Client: The target is a barstar (barnase inhibitor) domain-containing protein from Flavobacterium, possibly just one domain of it, and my design is a 70-residue minibinder.

Target sequence: MGLDYDYRIYIKKEKLKKALKFVYEHSQKERVSFEIANDQLYKIDKYANGQTSATLLDNFGINQRIDTCIVVDEDNSIIEYYLYDLTQYYQPDFADESDFIDYYKCMNNKWWIGNIEIHIKDYSSKMENYIELQFWAVTSDMSRLFAKSPSIDKYFKELCRSIEADYGCIYMEDNGYRLIWAKGKEYNLTVPILWNSFEEYGFIKVISDILKI

Starting design: MTKNELLALIIESAGRITVDELKSNPSYSEEERREKAAAAIEKLRAAAEKEGLPPEVFEELKAKFLEGLQ

Folding the sequences together gives this model.
């Protein structure tokens, strides 16, 4: 029943640290389950007694999952997401709409966006020495926001540009893939899901094969 | 490379991959192959139309797809 959309960023393994530093630096530290310190990745766990712990993640988190938030420019989809969709499921303790906005809105008309899990996946079976960073929308409402928000699209394009990622896309299940970045160029190109053989081969592998020439 | 050029190459590659599956998979009956091929063509056509690929370019790609199934 639910939607599970995700942004996927494809980089060489040596760029993984740079990518996760970007994400950490463009997040709110209190809202993520990881920390980068001394060029190491730690998983941060919080306990009911208020204590926290940090566990070193080997191989800079390859084959691990971490929770994140992103901080993005305000847009109408984000406002609608927080003011209308979320309030239907959560009886707020907020006195009014402005208190609700103050909780989620950051400085300079930016908003923190949670419900995002990063799956750090070894992609070398399809493309040698590659990592797939899968930013997974944890809820169906977040999946819809991923597909609609120009500010979230801009965030991932900025990530790709900043780290010089090789490829980037969003997977939208039956709505297919939307290519957003390839070899230094921004895209907005949607390609449908076809069949198992296309999925087994890999959308980005197709893009990579085309652009090698 | 333009968006249309990239889309055409993606469609061609997706078609070739699909043709290989349809021809090499012994689990498919001939009726199943026809149904899957028609569905693939319609999905690719919808994508081409949505993204603005000229119809004559798509018909050329469709012809290659159908020829590959022979």
């Amino acid at each position: 029943m639910g939607l599970d959309y995700d942004y996927r960023i494809y980089i060489k393994k040596e760029k993984l640290k740079k990518a996760l530093k970007f994400v950490y630096e463009h997040s709110q530290k209190e809202r993520v389950s990881f920390e980068i310190a001394n060029d190491q990745l730690y998983k941060i766990d919080k306990y009911a007694n208020g204590q926290t712990s940090a566990t070193l993640l080997d191989n800079f988190g390859i084959n691990q999952r971490i929770d994140t938030c992103i901080v993005v420019d305000e847009d109408n989809s984000i406002i609608e997401y927080y003011l209308y969709d979320l309030t239907q499921y959560y009886q707020p303790d907020f006195a009014d709409e402005s208190d609700f906005i103050d909780y989620y809105k950051c400085m300079n008309n930016k908003w923190w966006i949670g419900n995002i899990e990063i799956h750090i996946k070894d992609y070398s079976s399809k493309m040698e020495n590659y990592i797939e960073l899968q930013f997974w929308a944890v809820t169906s409402d977040m999946s819809r926001l991923f597909a609609k928000s120009p500010s979230i699209d801009k965030y991932f394009k900025e990530l790709c540009r900043s780290i010089e990622a090789d490829y980037g896309c969003i997977y939208m299940e039956d709505n297919g893939y939307r290519l957003i970045w390839a070899k230094g160029k921004e895209y907005n190109l949607t390609v449908p899901i076809l069949w198992n053989s296309f999925e087994e081969y890999g959308f980005i592998k197709v893009i990579s094969d085309i652009l090698k020439i | 490379m333009t968006k249309n050029e990239l889309l055409a190459l993606i469609i061609e590659s997706a078609g070739r991959i699909t043709v290989d599956e349809l021809k090499s998979n012994p689990s498919y009956s001939e009726e199943e192959r026809r149904e899957k091929a028609a569905a693939a063509i319609e999905k690719l056509r919808a994508a081409a139309e949505k993204e603005g690929l000229p119809p004559e370019v798509f018909e050329e790609l469709k012809a290659k797809f159908l020829e590959g199934l022979q």

How does the design sit?

Consultant: The structures and binding changes are all computed predictions, not measurements. Two binder helices cover a largely hydrophobic patch, and every residue I number from 185 upward is the target's.

The binder's Met1 hydrogen-bonds through its backbone to Lys185. Along helix 1, Lys3, Leu6 and Leu7 gather around Leu189, Leu9 and Ile10 meet Ile210, Ala14 and Ile17 face Phe198, Thr18 touches Trp195, and Glu21 hydrogen-bonds to Ser197. Helix 2 lies over the target loop from Pro192 to Trp195, while its Lys43 and Glu51 hydrogen-bond to the backbone of Ile193 and Thr190, respectively. This design is our parent sequence until a variant improves on it.

Client: Is binding preserved, improved, or reduced with methionine in place of Lys43?

Consultant: Preserved, by the prediction. Methionine still rests against the target's Leu194 but loses the hydrogen bond to Ile193. That suggests the bond is dispensable when a long nonpolar chain fills the space. The parent sequence stays.

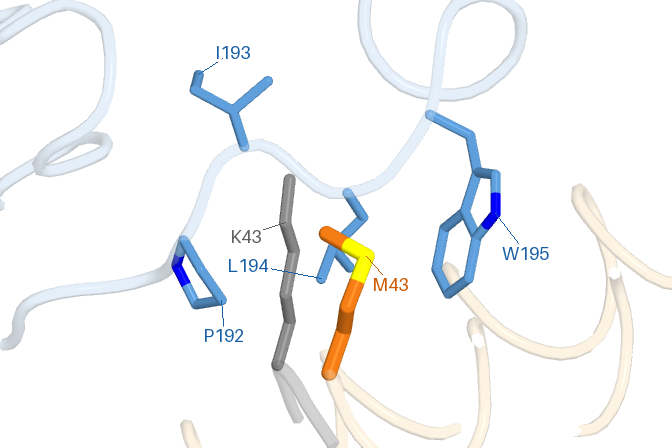
Methionine in place of Lys43 near Pro192, Ile193, Leu194 and Trp195, with the old side chain gray, the new one orange and target residues blue. Throughout, dashed lines are the polar contacts of just the one model drawn; the discussion ignores those that don't recur across predictions.

Client: What is the expected affinity change with methionine in place of Ala14?

Consultant: A predicted increase. Alanine reaches only the target's Phe198, whereas methionine also reaches Pro192 and Leu194. The binder's Leu22, Ala40 and Leu44 gain contacts with that loop too. The longer, flexible side chain probably fills hydrophobic space that alanine leaves empty. Met14 joins the parent sequence.

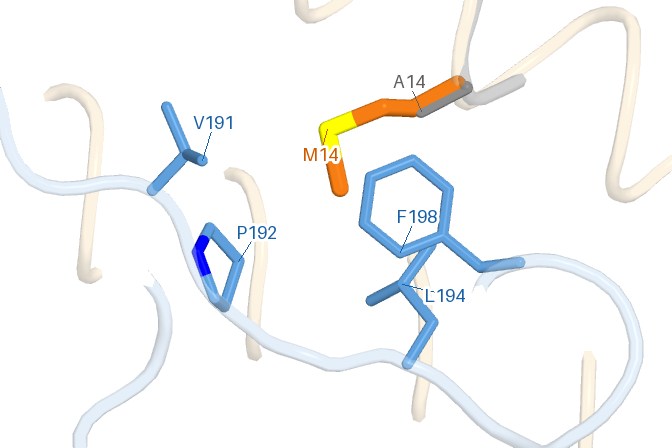
Methionine in place of Ala14, beside the target's Val191, Pro192, Leu194 and Phe198.

Client: Is histidine in place of Leu9 predicted to strengthen or weaken binding?

Consultant: Neither; predicted binding stays about the same. Both side chains lean on the target's Ile210, so this position seems to tolerate a more polar ring. Leu9 remains.

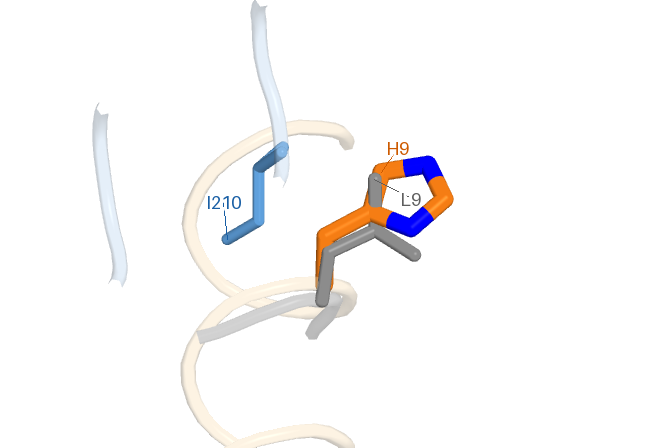
Histidine in place of Leu9, beside the target's Ile210.

Client: Would isoleucine in place of Leu9, with asparagine in place of Thr18, help or hurt the interaction?

Consultant: Hurt, and badly, in the model. Ile9 keeps the Ile210 contact, but Asn18 leaves Trp195 to hydrogen-bond with Tyr201, and the binder shifts. Met1 loses Leu211, Met14 trades Pro192 for Val206, and Glu21 loses Ser197. The polar amide may draw the helix out of position, though neither swap is isolated here.

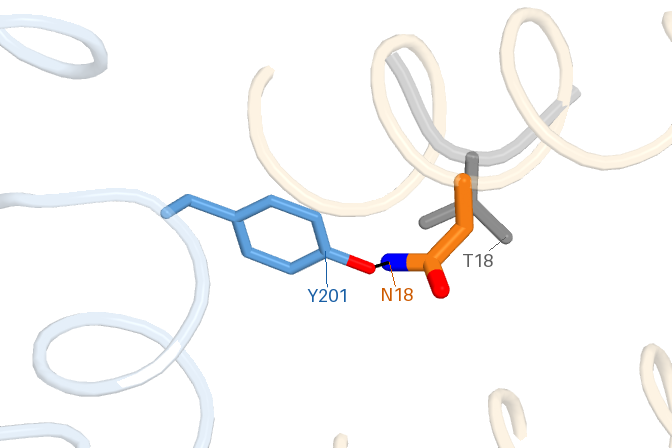
Asparagine in place of Thr18 near the target's Tyr201, with the old binder laid onto the new pose.

Client: Can you tell me whether binding gets worse or better with glutamine in place of Glu21?

Consultant: Worse, most likely, going by the prediction. Glutamate touches the target's Trp195 and Ser197, and glutamine keeps only Trp195. The two are similar in size, so the missing negative charge may matter, but the contacts show no charged partner.

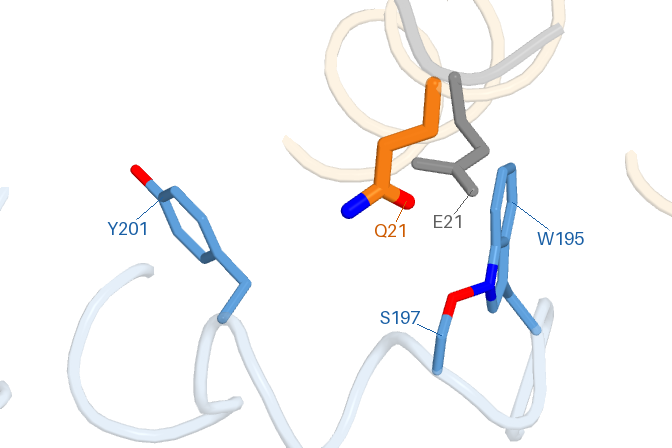
Glutamine in place of Glu21, near the target's Trp195, Ser197 and Tyr201.

Client: How would binding shift if the binder took on leucine in place of Glu21 and alanine in place of Glu51?

Consultant: It is predicted to weaken sharply. No reliable bound arrangement emerges, so the new contacts are unknown. Both swaps remove a carboxylate, and alanine cannot make Glu51's hydrogen bond to the target's Thr190, but either swap could be responsible.

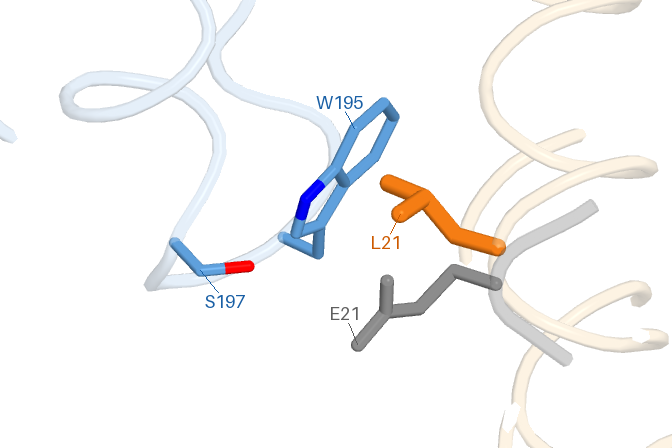
Leucine in place of Glu21, near the target's Trp195 and Ser197.

Client: Is binding preserved, improved, or reduced with phenylalanine in place of both Lys3 and Leu22?

Consultant: Reduced, in the model. The rings keep their predecessors' partners, Leu189 and Trp195, and find no new ones. Elsewhere Met1 loses Leu211, Met14 loses Pro192, and Lys43 loses its hydrogen bond. The added bulk may disturb the surrounding fit.

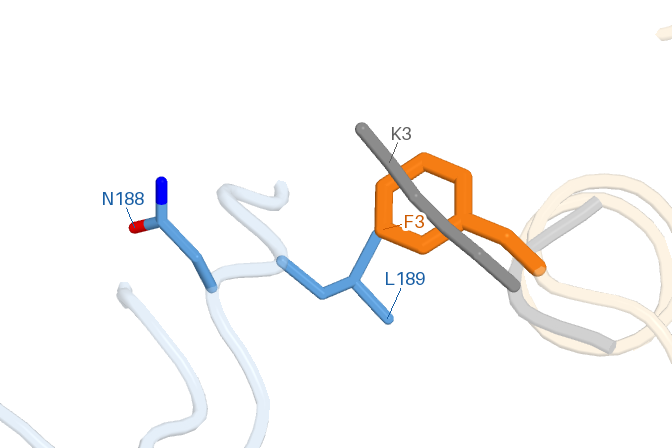
Phenylalanine in place of Lys3, beside the target's Asn188 and Leu189.

Client: What affinity change is expected with glutamine in place of Met14?

Consultant: A computed decrease. Glutamine retains Leu194 and Phe198 and hydrogen-bonds to Pro192's backbone, but the binder's Glu21, Ala40 and Leu44 lose contacts. One hydrogen bond probably cannot repay the cost of moving a polar amide out of water and into a hydrophobic site.

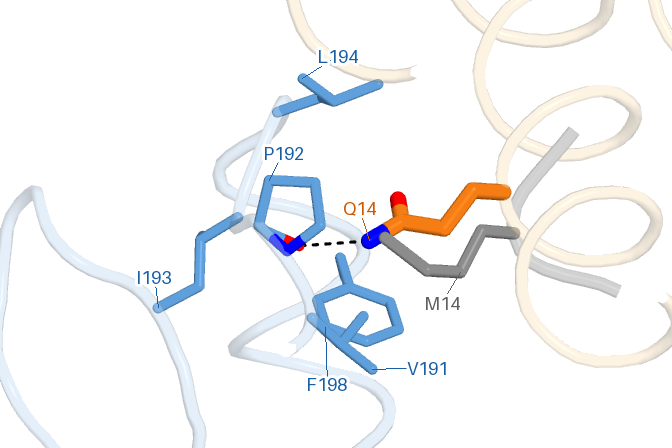
Glutamine in place of Met14, among the target's Val191, Pro192, Ile193, Leu194 and Phe198.

Client: Is the variant with valine in place of Ile17 and threonine in place of Glu32 predicted to strengthen or weaken binding?

Consultant: Predicted to weaken it. Val17 keeps Tyr201 and adds Trp195, while Leu22 loses Trp195 and Ala40 loses Leu194. Position 32, on helix 2, has no lasting target contact either way, making the shorter side chain at 17 the likelier cause.

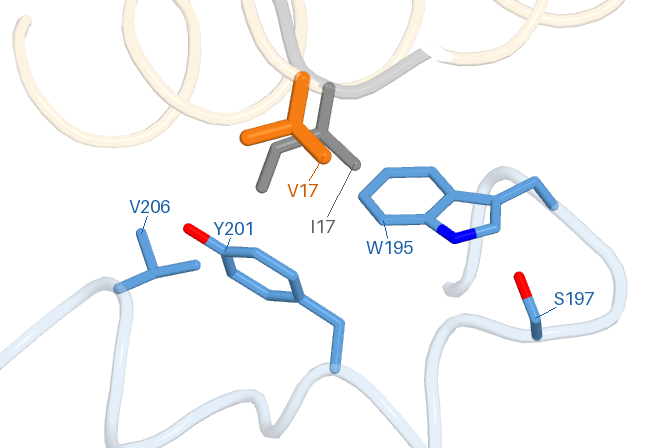
Valine in place of Ile17, near the target's Trp195, Ser197, Tyr201 and Val206.

Client: Would isoleucine in place of Ser13, with phenylalanine in place of Thr18, help or hurt?

Consultant: Neither, really, as modelled. Serine only grazes Val206, whereas isoleucine settles against it and Ile210. Phe18 keeps Trp195 and adds Leu194. However, Met14 loses Pro192 and Leu194, and Glu21 loses Ser197, so gains and losses may cancel. Neither swap is kept.

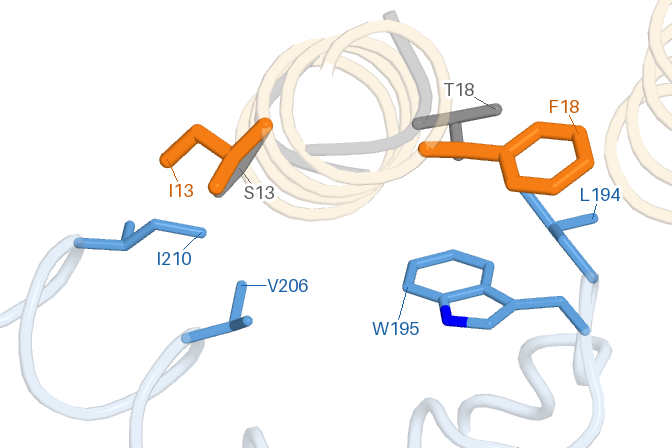
Phenylalanine in place of Thr18 and isoleucine in place of Ser13, with the target's Leu194, Trp195, Val206 and Ile210.

Client: Does binding get worse or better with tyrosine in place of Glu51?

Consultant: Far worse, by the prediction. Glutamate lies against Leu189 and hydrogen-bonds to Thr190's backbone. Tyrosine instead meets Ile193 and Leu194, with the binder in a different pose. A carboxylate readily accepts hydrogen bonds from backbone NH groups, so Glu51 probably anchors helix 2 to this target strand.

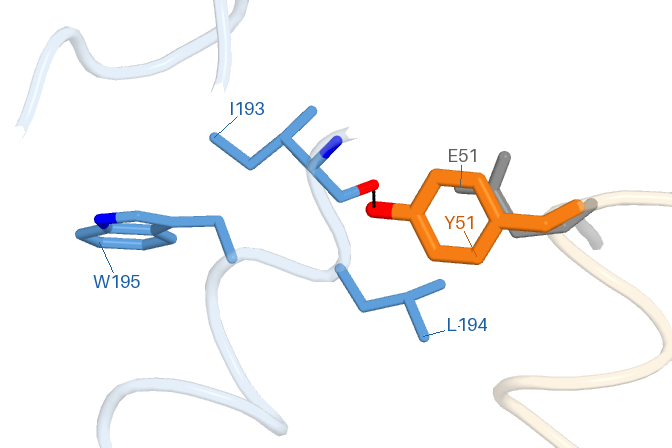
Tyrosine in place of Glu51 near the target's Ile193, Leu194 and Trp195, with the old binder laid onto the new pose.

Client: How would binding shift with valine in place of Ile17 alone?

Consultant: It would be expected to weaken. Both residues touch the target's Tyr201, so the contacts don't explain it, though valine, one carbon smaller, may fit less snugly. This swap evidently costs something even without the change at 32.

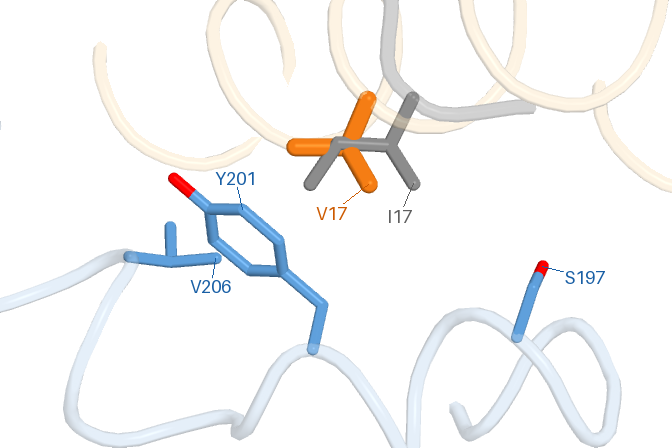
Valine in place of Ile17, near the target's Ser197, Tyr201 and Val206.

Client: Is binding preserved, improved, or reduced with aspartate in place of Thr2 and leucine in place of Asn4?

Consultant: Improved, in the prediction. Neither old residue holds a target contact, nor does Leu4. Asp2, in the opening loop, brushes Lys185, and Met1 gains a backbone hydrogen bond to Tyr187. Aspartate may attract the lysine's positive charge, and leucine may stabilize helix 1, but their effects cannot be separated. Met14 loses Pro192 and Glu21 loses Ser197, so those contacts seem inessential. Both swaps enter the parent sequence.

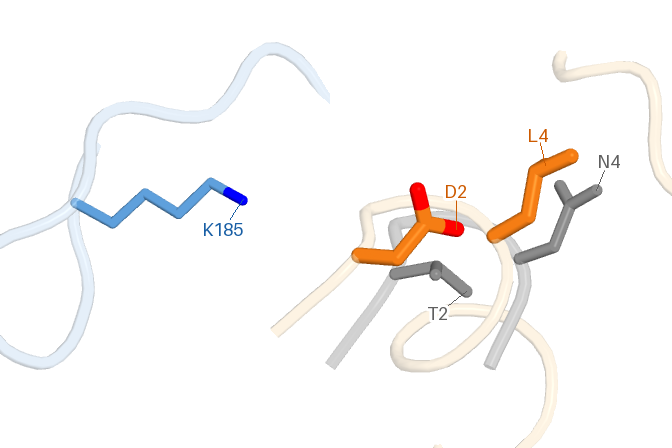
Aspartate in place of Thr2 and leucine in place of Asn4, with the target's Lys185.

Client: What affinity change is expected with tyrosine in place of Met1 and histidine in place of Glu51?

Consultant: A large predicted decrease. The binder sits differently, and Tyr1 keeps none of methionine's contacts with Lys185, Tyr187 and Leu211. His51 leaves Leu189 and Thr190 for Ile193. This resembles the Tyr51 variant, so losing the glutamate may suffice, although Tyr1 could contribute.

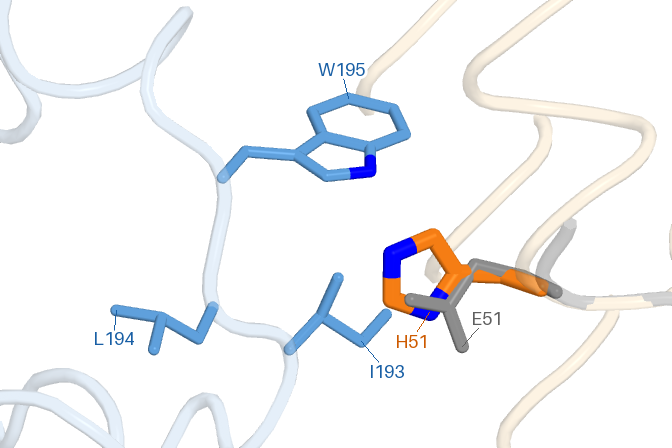
Histidine in place of Glu51 near the target's Ile193, Leu194 and Trp195, with the old binder laid onto the new pose.

Client: Is phenylalanine in place of Leu7, with valine in place of Thr18, predicted to strengthen or weaken binding?

Consultant: Predicted to weaken it. Phe7 keeps Leu189 and adds Val191, while Val18 keeps Trp195 and adds Leu194. Met14 regains Pro192, and Ala40 loses Leu194. These changes are mostly gains and leave the result unexplained.

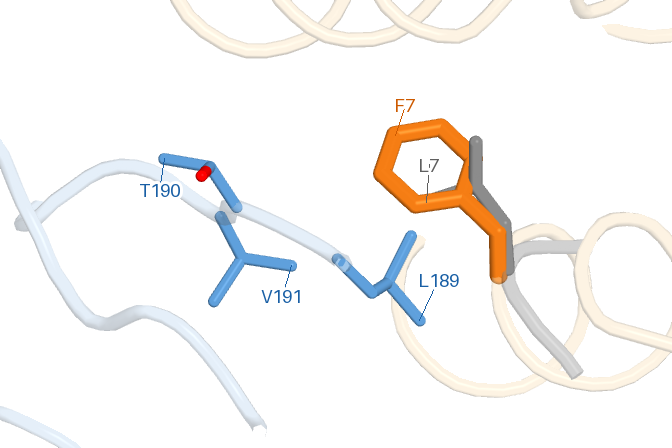
Phenylalanine in place of Leu7, beside the target's Leu189, Thr190 and Val191.

Client: Would isoleucine in place of Leu9, with valine in place of Met14, help or hurt?

Consultant: Hurt greatly, as computed. Methionine spans Val191, Leu194 and Phe198, but valine reaches only Leu194, and Met1 loses its bond to Tyr187. Shorter reach is a plausible cause. Yet Ile9, while still touching Ile210, appears in both this and the poor Asn18 variant, so it may share the blame.

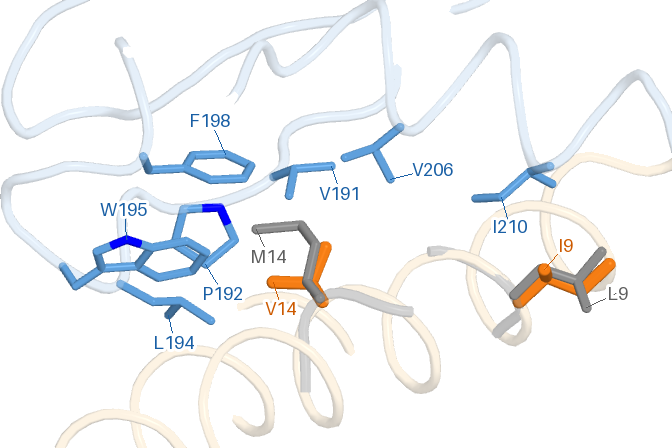
Valine in place of Met14 and isoleucine in place of Leu9, with target residues including Val191, Leu194, Phe198 and Ile210.

Client: Can you tell me whether binding gets worse or better with arginine in place of Glu51?

Consultant: Much worse, according to the model. Arginine gives up Leu189 and Thr190, hydrogen-bonding to Ile193's backbone and touching Leu194 in a different pose. As a positively charged hydrogen-bond donor, it probably cannot fill glutamate's role as an acceptor.

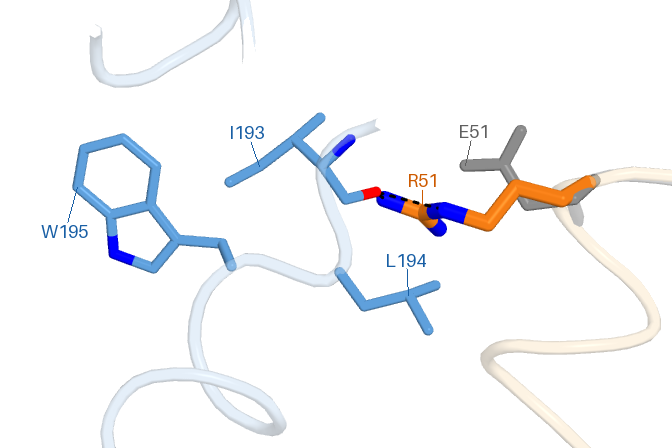
Arginine in place of Glu51 near the target's Ile193, Leu194 and Trp195, with the old binder laid onto the new pose.

Client: Which design comes out best?

Consultant: The one carrying aspartate in place of Thr2, leucine in place of Asn4 and methionine in place of Ala14. It is predicted to bind far better than the start, with a confidently modelled interface.

Final design: MDKLELLALIIESMGRITVDELKSNPSYSEEERREKAAAAIEKLRAAAEKEGLPPEVFEELKAKFLEGLQ

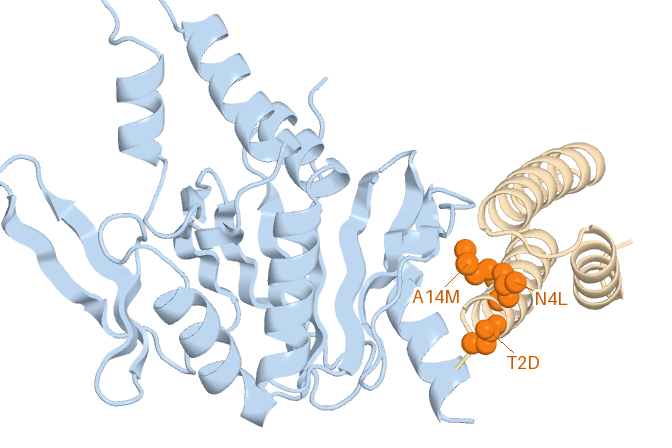
The whole final complex, with the target pale blue, the binder pale orange and the side chains that differ from the start as orange spheres.

Client: What does this target want from a binder?

Consultant: The predictions favor a hydrophobic face held in position by hydrogen bonds involving the backbone. On helix 1, that means Leu6, Leu7 and Ile10 over the target's nonpolar patch, a long nonpolar side chain at 14 reaching Val191, Leu194 and Phe198, and isoleucine rather than valine at 17 against Tyr201. On helix 2, they favor glutamate at 51, bonded to Thr190's backbone. They also favor keeping Glu21 and pairing Asp2 with Leu4, while tolerating histidine at 9 and methionine at 43.

They argue against short or polar residues at 14 and, most consistently, against replacing Glu51. Adding aromatic bulk brings no predicted gain in any of these variants, even where it adds contacts.